# Mutations in a minibinder against NADPH-dependent 7-cyano-7-deazaguanine reductase

The target was NADPH-dependent 7-cyano-7-deazaguanine reductase from a Chloroflexia bacterium.

Target sequence: MGGSYGTEAVAAAADPASWEIWPAPEGRHEALYQHFPEFTCLCPRSGYPDFAAVHLVTVPDRKVVELKHLKLWLNGFRDRRVSHEAATVEILDTLAAALDPHYAFVLMEYTPRGNLTTFPMVEHLRPRAAALTGDDPLLLALANARHVKHRLVDRALDRVRP

Starting binder sequence: RRLFIIDYDDEIGVLFVFFVFPEPGTSRAKVRLKAYSDDAEKAEAAARRYLRRFGGRLGPVAPSPDGRAVVVVDMDVDAEDFYRRR

The predicted pose of the binder on its target:
Amino acid sequence: MGGSYGTEAVAAAADPASWEIWPAPEGRHEALYQHFPEFTCLCPRSGYPDFAAVHLVTVPDRKVVELKHLKLWLNGFRDRRVSHEAATVEILDTLAAALDPHYAFVLMEYTPRGNLTTFPMVEHLRPRAAALTGDDPLLLALANARHVKHRLVDRALDRVRP
Amino acid sequence: RRLFIIDYDDEIGVLFVFFVFPEPGTSRAKVRLKAYSDDAEKAEAAARRYLRRFGGRLGPVAPSPDGRAVVVVDMDVDAEDFYRRR
């Protein structure tokens, strides 16, 4: 009877509607960083594999996705013809639709192709979170998330400096 | 949502930073390109290539804090066409 976890989890996680979603702790606001180093998709022009590391930064509201389901869904891109930018936007839009976070940021660290290195990234801030002022505890979590984002962007820039 | 893209072309030595602002309800986006090079002529040439391809407004060659020259182009584009052709 053993061994079905991986196979069933892959099938279940291929569709975000089937994700295992847990409630985030109420009254506590936290920034989450998740790193997926082995993303693969197909070049829309050539069909050859593209490779990337995916960096996700979120501030959850009510919903957090189980990490292995998220990983399995990302692995599903390996058979998809999709541009670097379109994959980045699709990952963010899917997370936003499924989890409705206060904040989300996706950075795709694509392996260079020939002489070009490309790091598309996309950021989403929920309008209600954008309007916050004063000393709301959510503001600290948002500041922490943006600090992580800035560190990721700086690292990406350092990788392309001579 | 905001999209931005870091491209580095090591053949010509130009770093491109694109800030992409999609317009809601349309296929259009406003794009600001910053083209950086330690060779001002290369930064300007790279920026002018985008200006010729997509139209828009070219800014002057300026210094940047890390010693590279930077040239800005502001463009108004169809977003998917821009991703395909840039």
């Amino acid at each position: 009877m053993g061994g079905s976890y991986g196979t069933e989890a892959v099938a279940a996680a291929a569709d975000p509607a089937s994700w295992e979603i847990w409630p985030a702790p109420e009254g506590r606001h936290e920034a989450l960083y998740q790193h997926f180093p082995e993303f693969t998709c197909l070049c829309p022009r050539s069909g050859y594999p593209d490779f990337a590391a995916v960096h996700l930064v979120t501030v959850p509201d009510r919903k957090v996705v189980e990490l292995k389901h998220l990983k399995l869904w990302l692995n599903g891109f390996r058979d998809r013809r999709v541009s670097h930018e379109a994959a980045t936007v699709e990952i963010l839009d899917t997370l936003a639709a499924a989890l409705d976070p206060h904040y989300a940021f996706v950075l795709m660290e694509y392996t260079p192709r020939g002489n070009l290195t490309t790091f598309p990234m996309v950021e989403h801030l929920r309008p209600r979170a954008a309007a916050l002022t004063g000393d709301d505890p959510l503001l600290l979590a948002l500041a922490n998330a943006r600090h992580v984002k800035h560190r990721l962007v700086d690292r990406a820039l350092d990788r392309v400096r001579p | 949502r905001r999209l931005f893209i870091i491209d580095y072309d090591d053949e010509i030595g130009v770093l491109f930073v694109f800030f992409v602002f999609p317009e809601p309800g349309t296929s259009r986006a406003k794009v600001r390109l910053k083209a950086y090079s330690d060779d001002a002529e290369k930064a300007e040439a790279a920026a002018r290539r985008y200006l010729r391809r997509f139209g828009g407004r070219l800014g002057p060659v300026a210094p940047s804090p890390d010693g590279r020259a930077v040239v800005v182009v502001d463009m108004d584009v169809d977003a998917e066409d821009f991703y395909r052709r840039r």

All structures and outcomes described here were computed predictions, and none was measured.

## Step 1: D9Q

Asp9, in the binder's first strand, hydrogen-bonded to target Asn115 and lay against Leu116. When D9Q was introduced into the starting sequence, predicted binding was weakened. The variant could not be placed reliably on the target and was dropped. The short aspartate may suit Asn115 better than a longer, neutral amide.

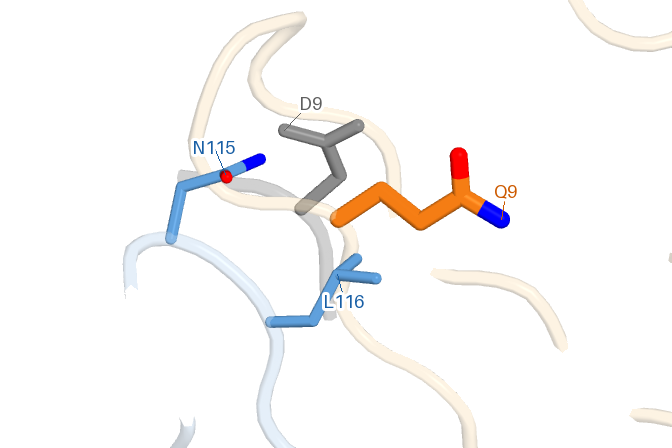
D9Q overlaid on the parent's pose, with the old side chain in gray, the new one in orange, and target Asn115 and Leu116 in blue. Dashes in these pictures mark polar contacts in a single prediction; a bond that most other predictions lack is treated as absent in the text.

## Step 2: F4Y

Binder Phe4, in the same strand, rested on target Met121 and shared a backbone hydrogen bond with it. As a result of F4Y, predicted affinity was neither gained nor lost. Tyr4 made the same contacts, suggesting that the hydroxyl added little, and Phe4 was retained.

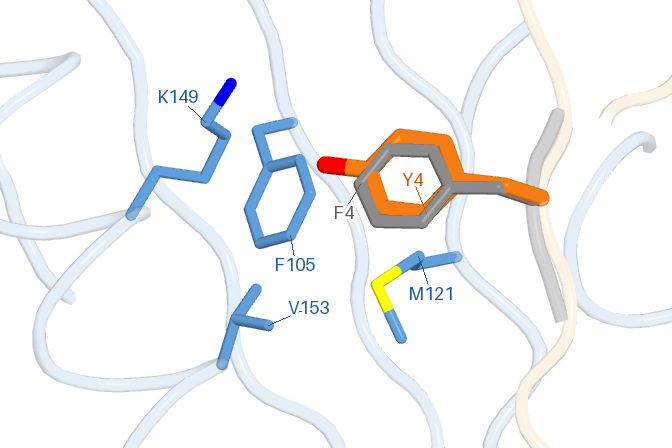
F4Y with target Phe105, Met121, Lys149 and Val153.

## Step 3: R1K

The binder's N-terminal Arg1 touched target Leu92, Asp93 and Val122 and formed a salt bridge with Asp93. The R1K variant was predicted to bind about as strongly as the parent sequence. Lys1 preserved the salt bridge and both hydrophobic contacts, while binder Arg86 gained a hydrogen bond to target Thr118. Either long, positive side chain appeared adequate, and Arg1 stayed.

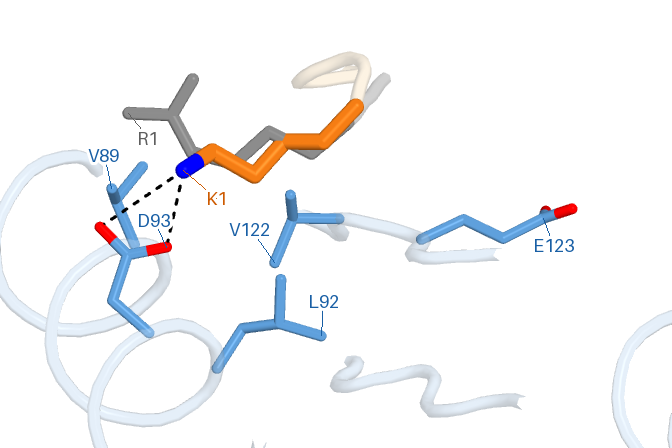
R1K with target Leu92, Asp93 and Val122.

## Step 4: R2H

Binder loop residue Arg2 formed a backbone hydrogen bond with target Glu123. Set against the parent sequence, R2H was modelled as an equivalent binder. His2 kept that bond, which does not involve the side chain, and binder Leu3 came into contact with target Glu85. The mutation was not adopted.

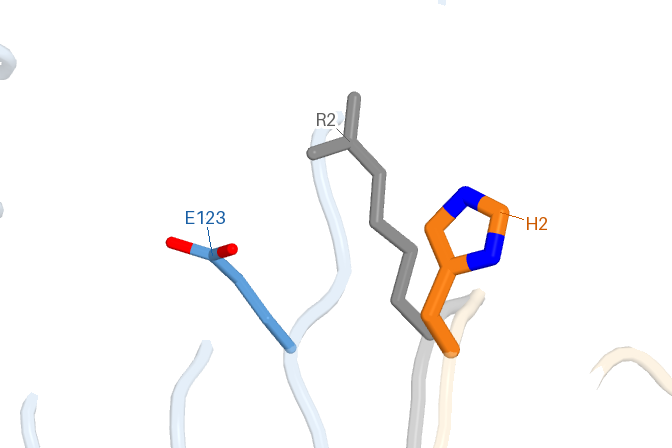
R2H with target Glu123.

## Step 5: V17E

Val17, in the binder's second strand, had no persistent contact with the target. V17E gave a far better predicted binder and became the parent sequence.

Glu17 had no persistent contact either. Elsewhere, binder Arg1 and Arg86 gained hydrogen bonds to target His124 and Thr118, respectively, and binder Leu3 settled against target Glu85. The backbone bond between binder Arg2 and target Glu123 was lost. Contacts at position 17 did not explain the gain, which may have come indirectly from the binder's conformation or charge.

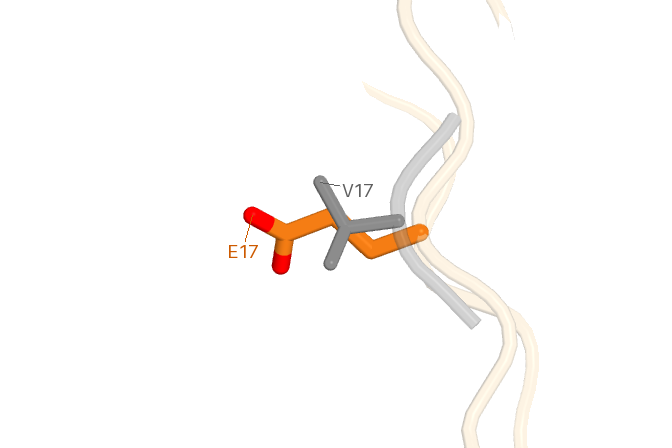
V17E, with no target residue near enough to be drawn.

## Step 6: L3I

Leu3, in the binder's first strand, lay against Glu85 and Thr88 of a target helix. Carrying L3I, the binder was impaired in predicted binding relative to the parent sequence, so Leu3 was kept.

Ile3 touched target Val89 and Val122 instead. Binder Arg2 recovered its backbone bond to target Glu123 and added a salt bridge to it, but binder Arg1 lost its hydrogen bond to target His124. Branching next to the backbone may have shifted the N-terminus into a less favorable position.

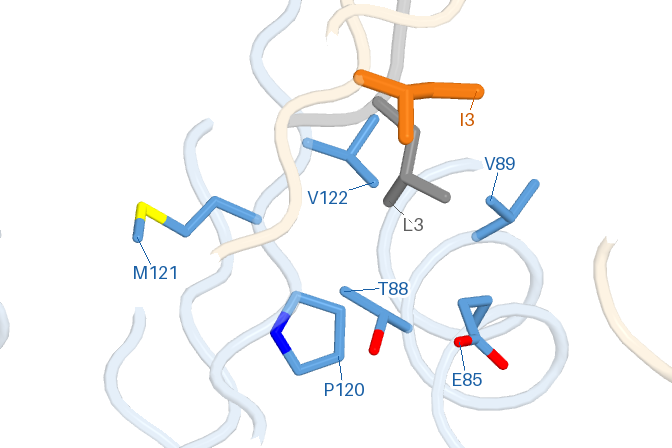
L3I with target Glu85, Thr88, Val89 and Val122.

## Step 7: L3Q/I5V

Binder Leu3 contacted target Glu85 and Thr88, and Ile5, on the same face of the binder strand, contacted target Glu85 and Pro120. When L3Q/I5V was introduced, computed binding was greatly weakened, and the pair was discarded. No reliable bound arrangement emerged. Making one side chain polar and shortening the other probably removed hydrophobic packing, although their effects could not be separated.

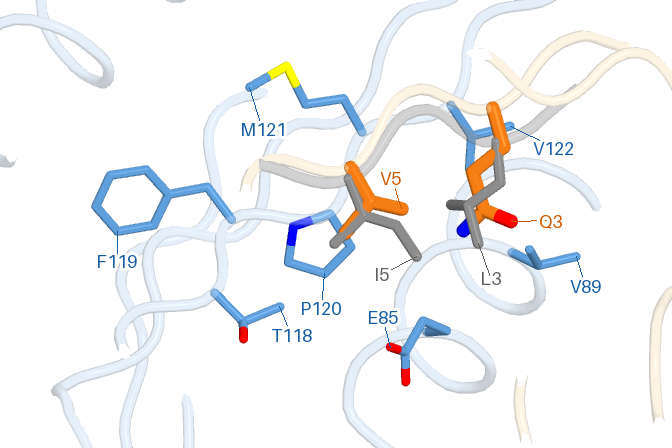
L3Q/I5V with target Glu85, Val89, Pro120 and Val122.

## Step 8: L3F

This mutation put an aromatic ring in place of binder Leu3, beside target Glu85 and Thr88. As a result of L3F, much predicted affinity was lost, and the parent sequence stood.

Phe3 kept both contacts and also reached target Val89, Pro120, Met121 and Val122, while the binder Arg2 backbone bond to target Glu123 returned. However, binder Arg1 and Arg86 lost their hydrogen bonds to target His124 and Thr118, and binder Ile5 left target Glu85. Binder Arg68 also approached the like-charged target Arg161. The larger ring seemed to gain its contacts by displacing the rest of the interface.

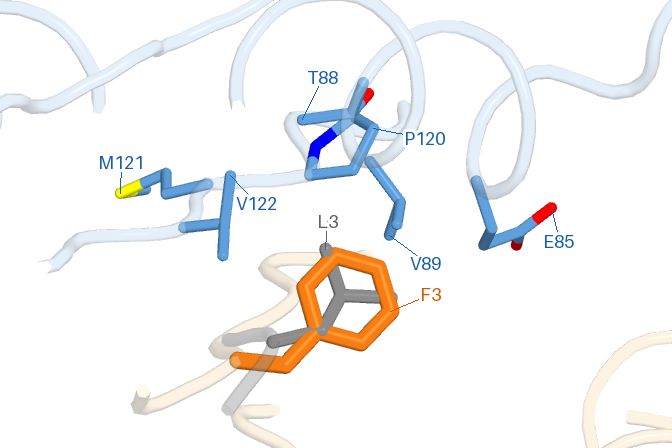
L3F with target Glu85, Thr88, Val89, Pro120, Met121 and Val122.

## Step 9: D7E/E11K

Asp7, in the binder's first strand, touched and hydrogen-bonded to target Thr118, while Glu11 in the following loop rested on target Asn115. The D7E/E11K variant was predicted to bind far more strongly, and both mutations joined V17E in the parent sequence.

Glu7 and Lys11 reproduced the earlier contacts, and the differences lay at the binder's C-terminus. There, Arg85 gained a salt bridge with target Glu85, and binder Arg86 exchanged its hydrogen bond to target Thr118 for packing against His84 and Leu116. The longer acid or the charge reversal may have repositioned this tail, but neither was tested alone.

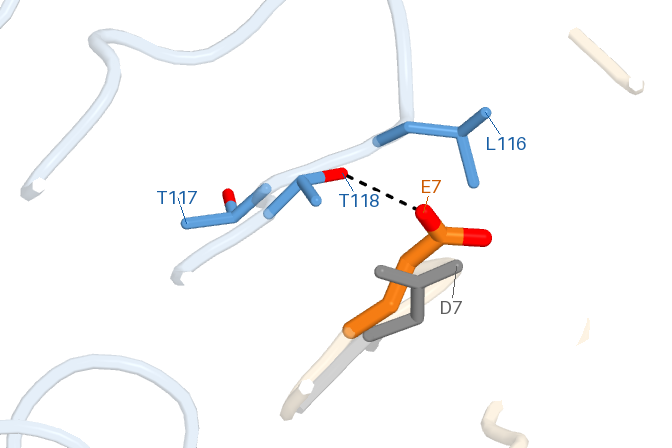
D7E with target Leu116, Thr117 and Thr118.

## Step 10: L15S/A79E

Leu15, in the binder's second strand, only grazed target Leu157 and Val160, and Ala79, in the binder's second helix, made no lasting contact. Set against the parent sequence, L15S/A79E was a weaker binder in the prediction and was not kept.

Ser15 hydrogen-bonded to the backbone of target Val160, while Glu79 found no steady partner. Binder Arg1 and Ile6 gained packing on target Val89 and Val160, respectively, but Arg1 let go of target His124 and binder Arg85 lost its salt bridge. Either the missing hydrophobic side chain or the added negative charge could have been responsible.

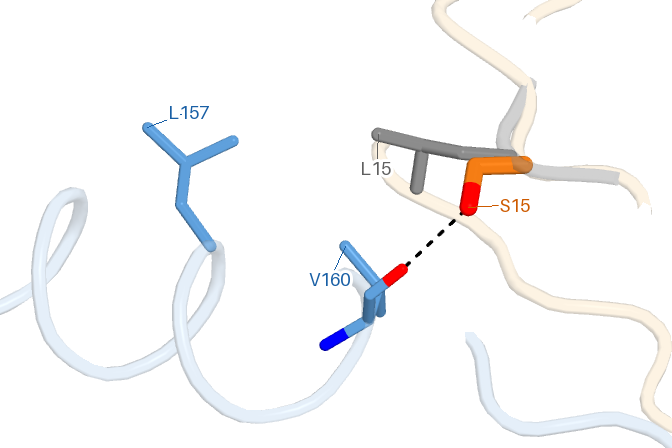
L15S with target Leu157 and Val160.

## Step 11: I5T

Binder Ile5 sat against target Glu85 and Pro120. I5T brought essentially no change in predicted binding. Thr5 touched only Pro120, and binder Ile6 gained contact with target Phe119. Threonine shares isoleucine's strand-favoring β-branch, which may have been sufficient here. Ile5 was retained.

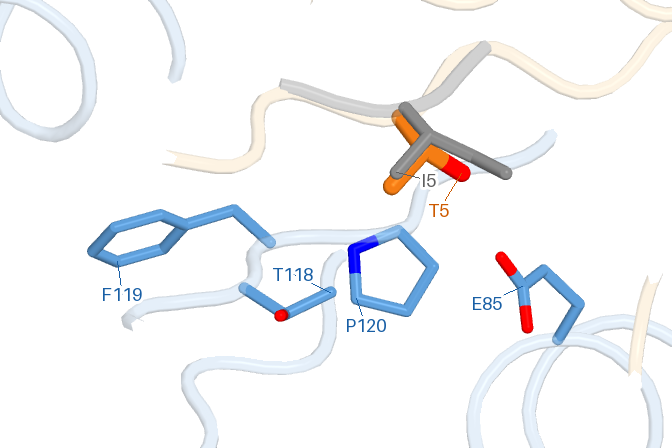
I5T with target Glu85, Thr118, Phe119 and Pro120.

## Step 12: K11Y

Binder loop residue Lys11 leaned on target Asn115. With K11Y, the binder was impaired in modelled binding, so Lys11 stayed.

Tyr11 still touched Asn115, but binder Arg85 lost its salt bridge to target Glu85, and binder Arg86 lost its packing against target His84 and Leu116. These contacts had appeared with D7E/E11K, suggesting that Lys11 helped to support them indirectly.

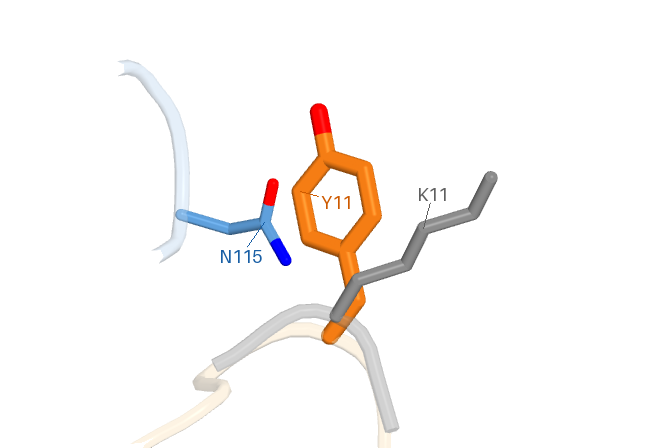
K11Y with target Asn115.

## Step 13: E80R

Glu80, in the binder's second helix, made only marginal contact with target Ser83 and Ala86. The E80R variant was expected to bind about as strongly as the parent sequence and was not adopted. Arg80 had no stable target partner, although binder Ile6 gained contact with target Val160. The position was probably too peripheral for its charge to matter.

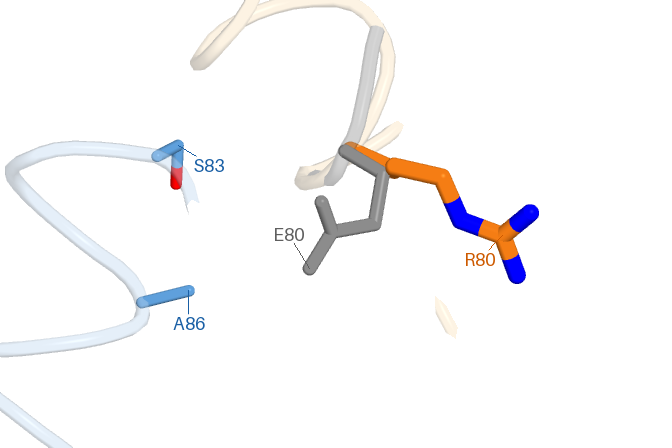
E80R with target Ser83 and Ala86.

## Step 14: E80K

Lysine next replaced the same binder Glu80, which brushed target Ser83 and Ala86. Compared with the parent sequence, E80K was computed to be an equivalent binder. Lys80 made no lasting contact, again suggesting that the site tolerated either charge. Glu80 remained.

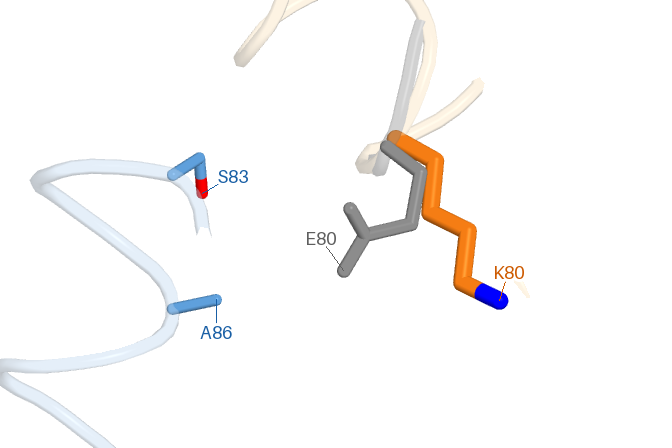
E80K with target Ser83 and Ala86.

## Step 15: Y8H

Tyr8, in the binder's first strand, shared a backbone hydrogen bond with target Thr117 and lay against Val160 and Pro162. When Y8H was introduced, predicted binding was left essentially unchanged. His8 kept the backbone bond and the Val160 contact, so reaching Pro162 appeared dispensable. Tyr8 was retained.

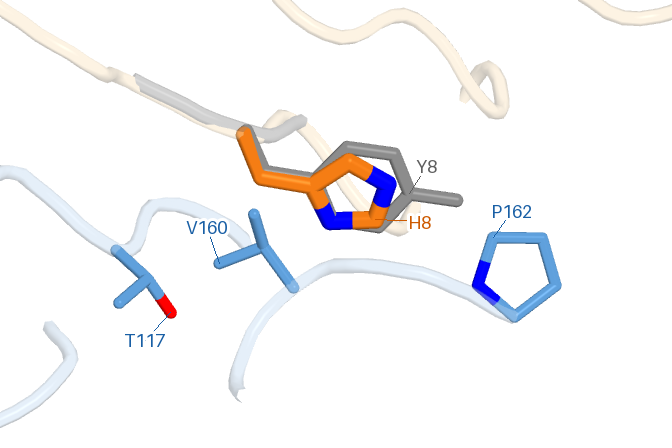
Y8H with target Thr117, Val160 and Pro162.

## Final design: D7E/E11K/V17E

The best design arose in step 9. It was predicted to bind far better than the starting sequence, and its interface was modelled with confidence.

Final binder sequence: RRLFIIEYDDKIGVLFEFFVFPEPGTSRAKVRLKAYSDDAEKAEAAARRYLRRFGGRLGPVAPSPDGRAVVVVDMDVDAEDFYRRR

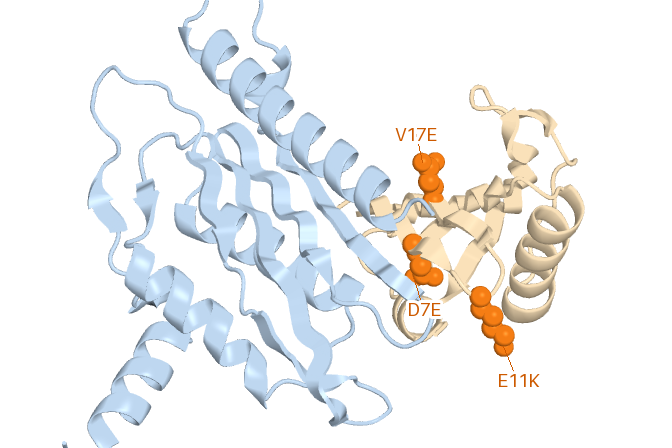
The final complex, with the target in pale blue, the binder in pale orange and the D7E/E11K/V17E side chains as orange spheres.

## What the predictions favored

The predictions favored a binder strand paired with the target's strand, through backbone hydrogen bonds from binder Phe4, Ile6, Tyr8 and loop residue Asp10 to target Met121, Phe119, Thr117 and Asn115. Along that binder strand, leucine was preferred at position 3 and aspartate at 9. Position 4 accepted phenylalanine or tyrosine, 5 isoleucine or threonine, and 8 tyrosine or histidine. Hydrophobic Ile6, never varied, covered target Met121 and Leu157, and an acid at binder position 7 hydrogen-bonded to target Thr118.

Positive side chains secured both ends of the binder in the models: arginine or lysine at position 1 met target Asp93, and binder Arg85 and Arg86 met target Glu85. The large predicted gains came from binder Glu17 and from Glu7 with Lys11, none of which made new target contacts itself, whereas charge at binder position 80 mattered little.

The predictions disfavored isoleucine or phenylalanine at binder position 3, glutamine at 9, tyrosine at 11, and the pairs L3Q/I5V and L15S/A79E. Extra local contacts did not help when the binder's termini lost their hold on target His124 or Glu85.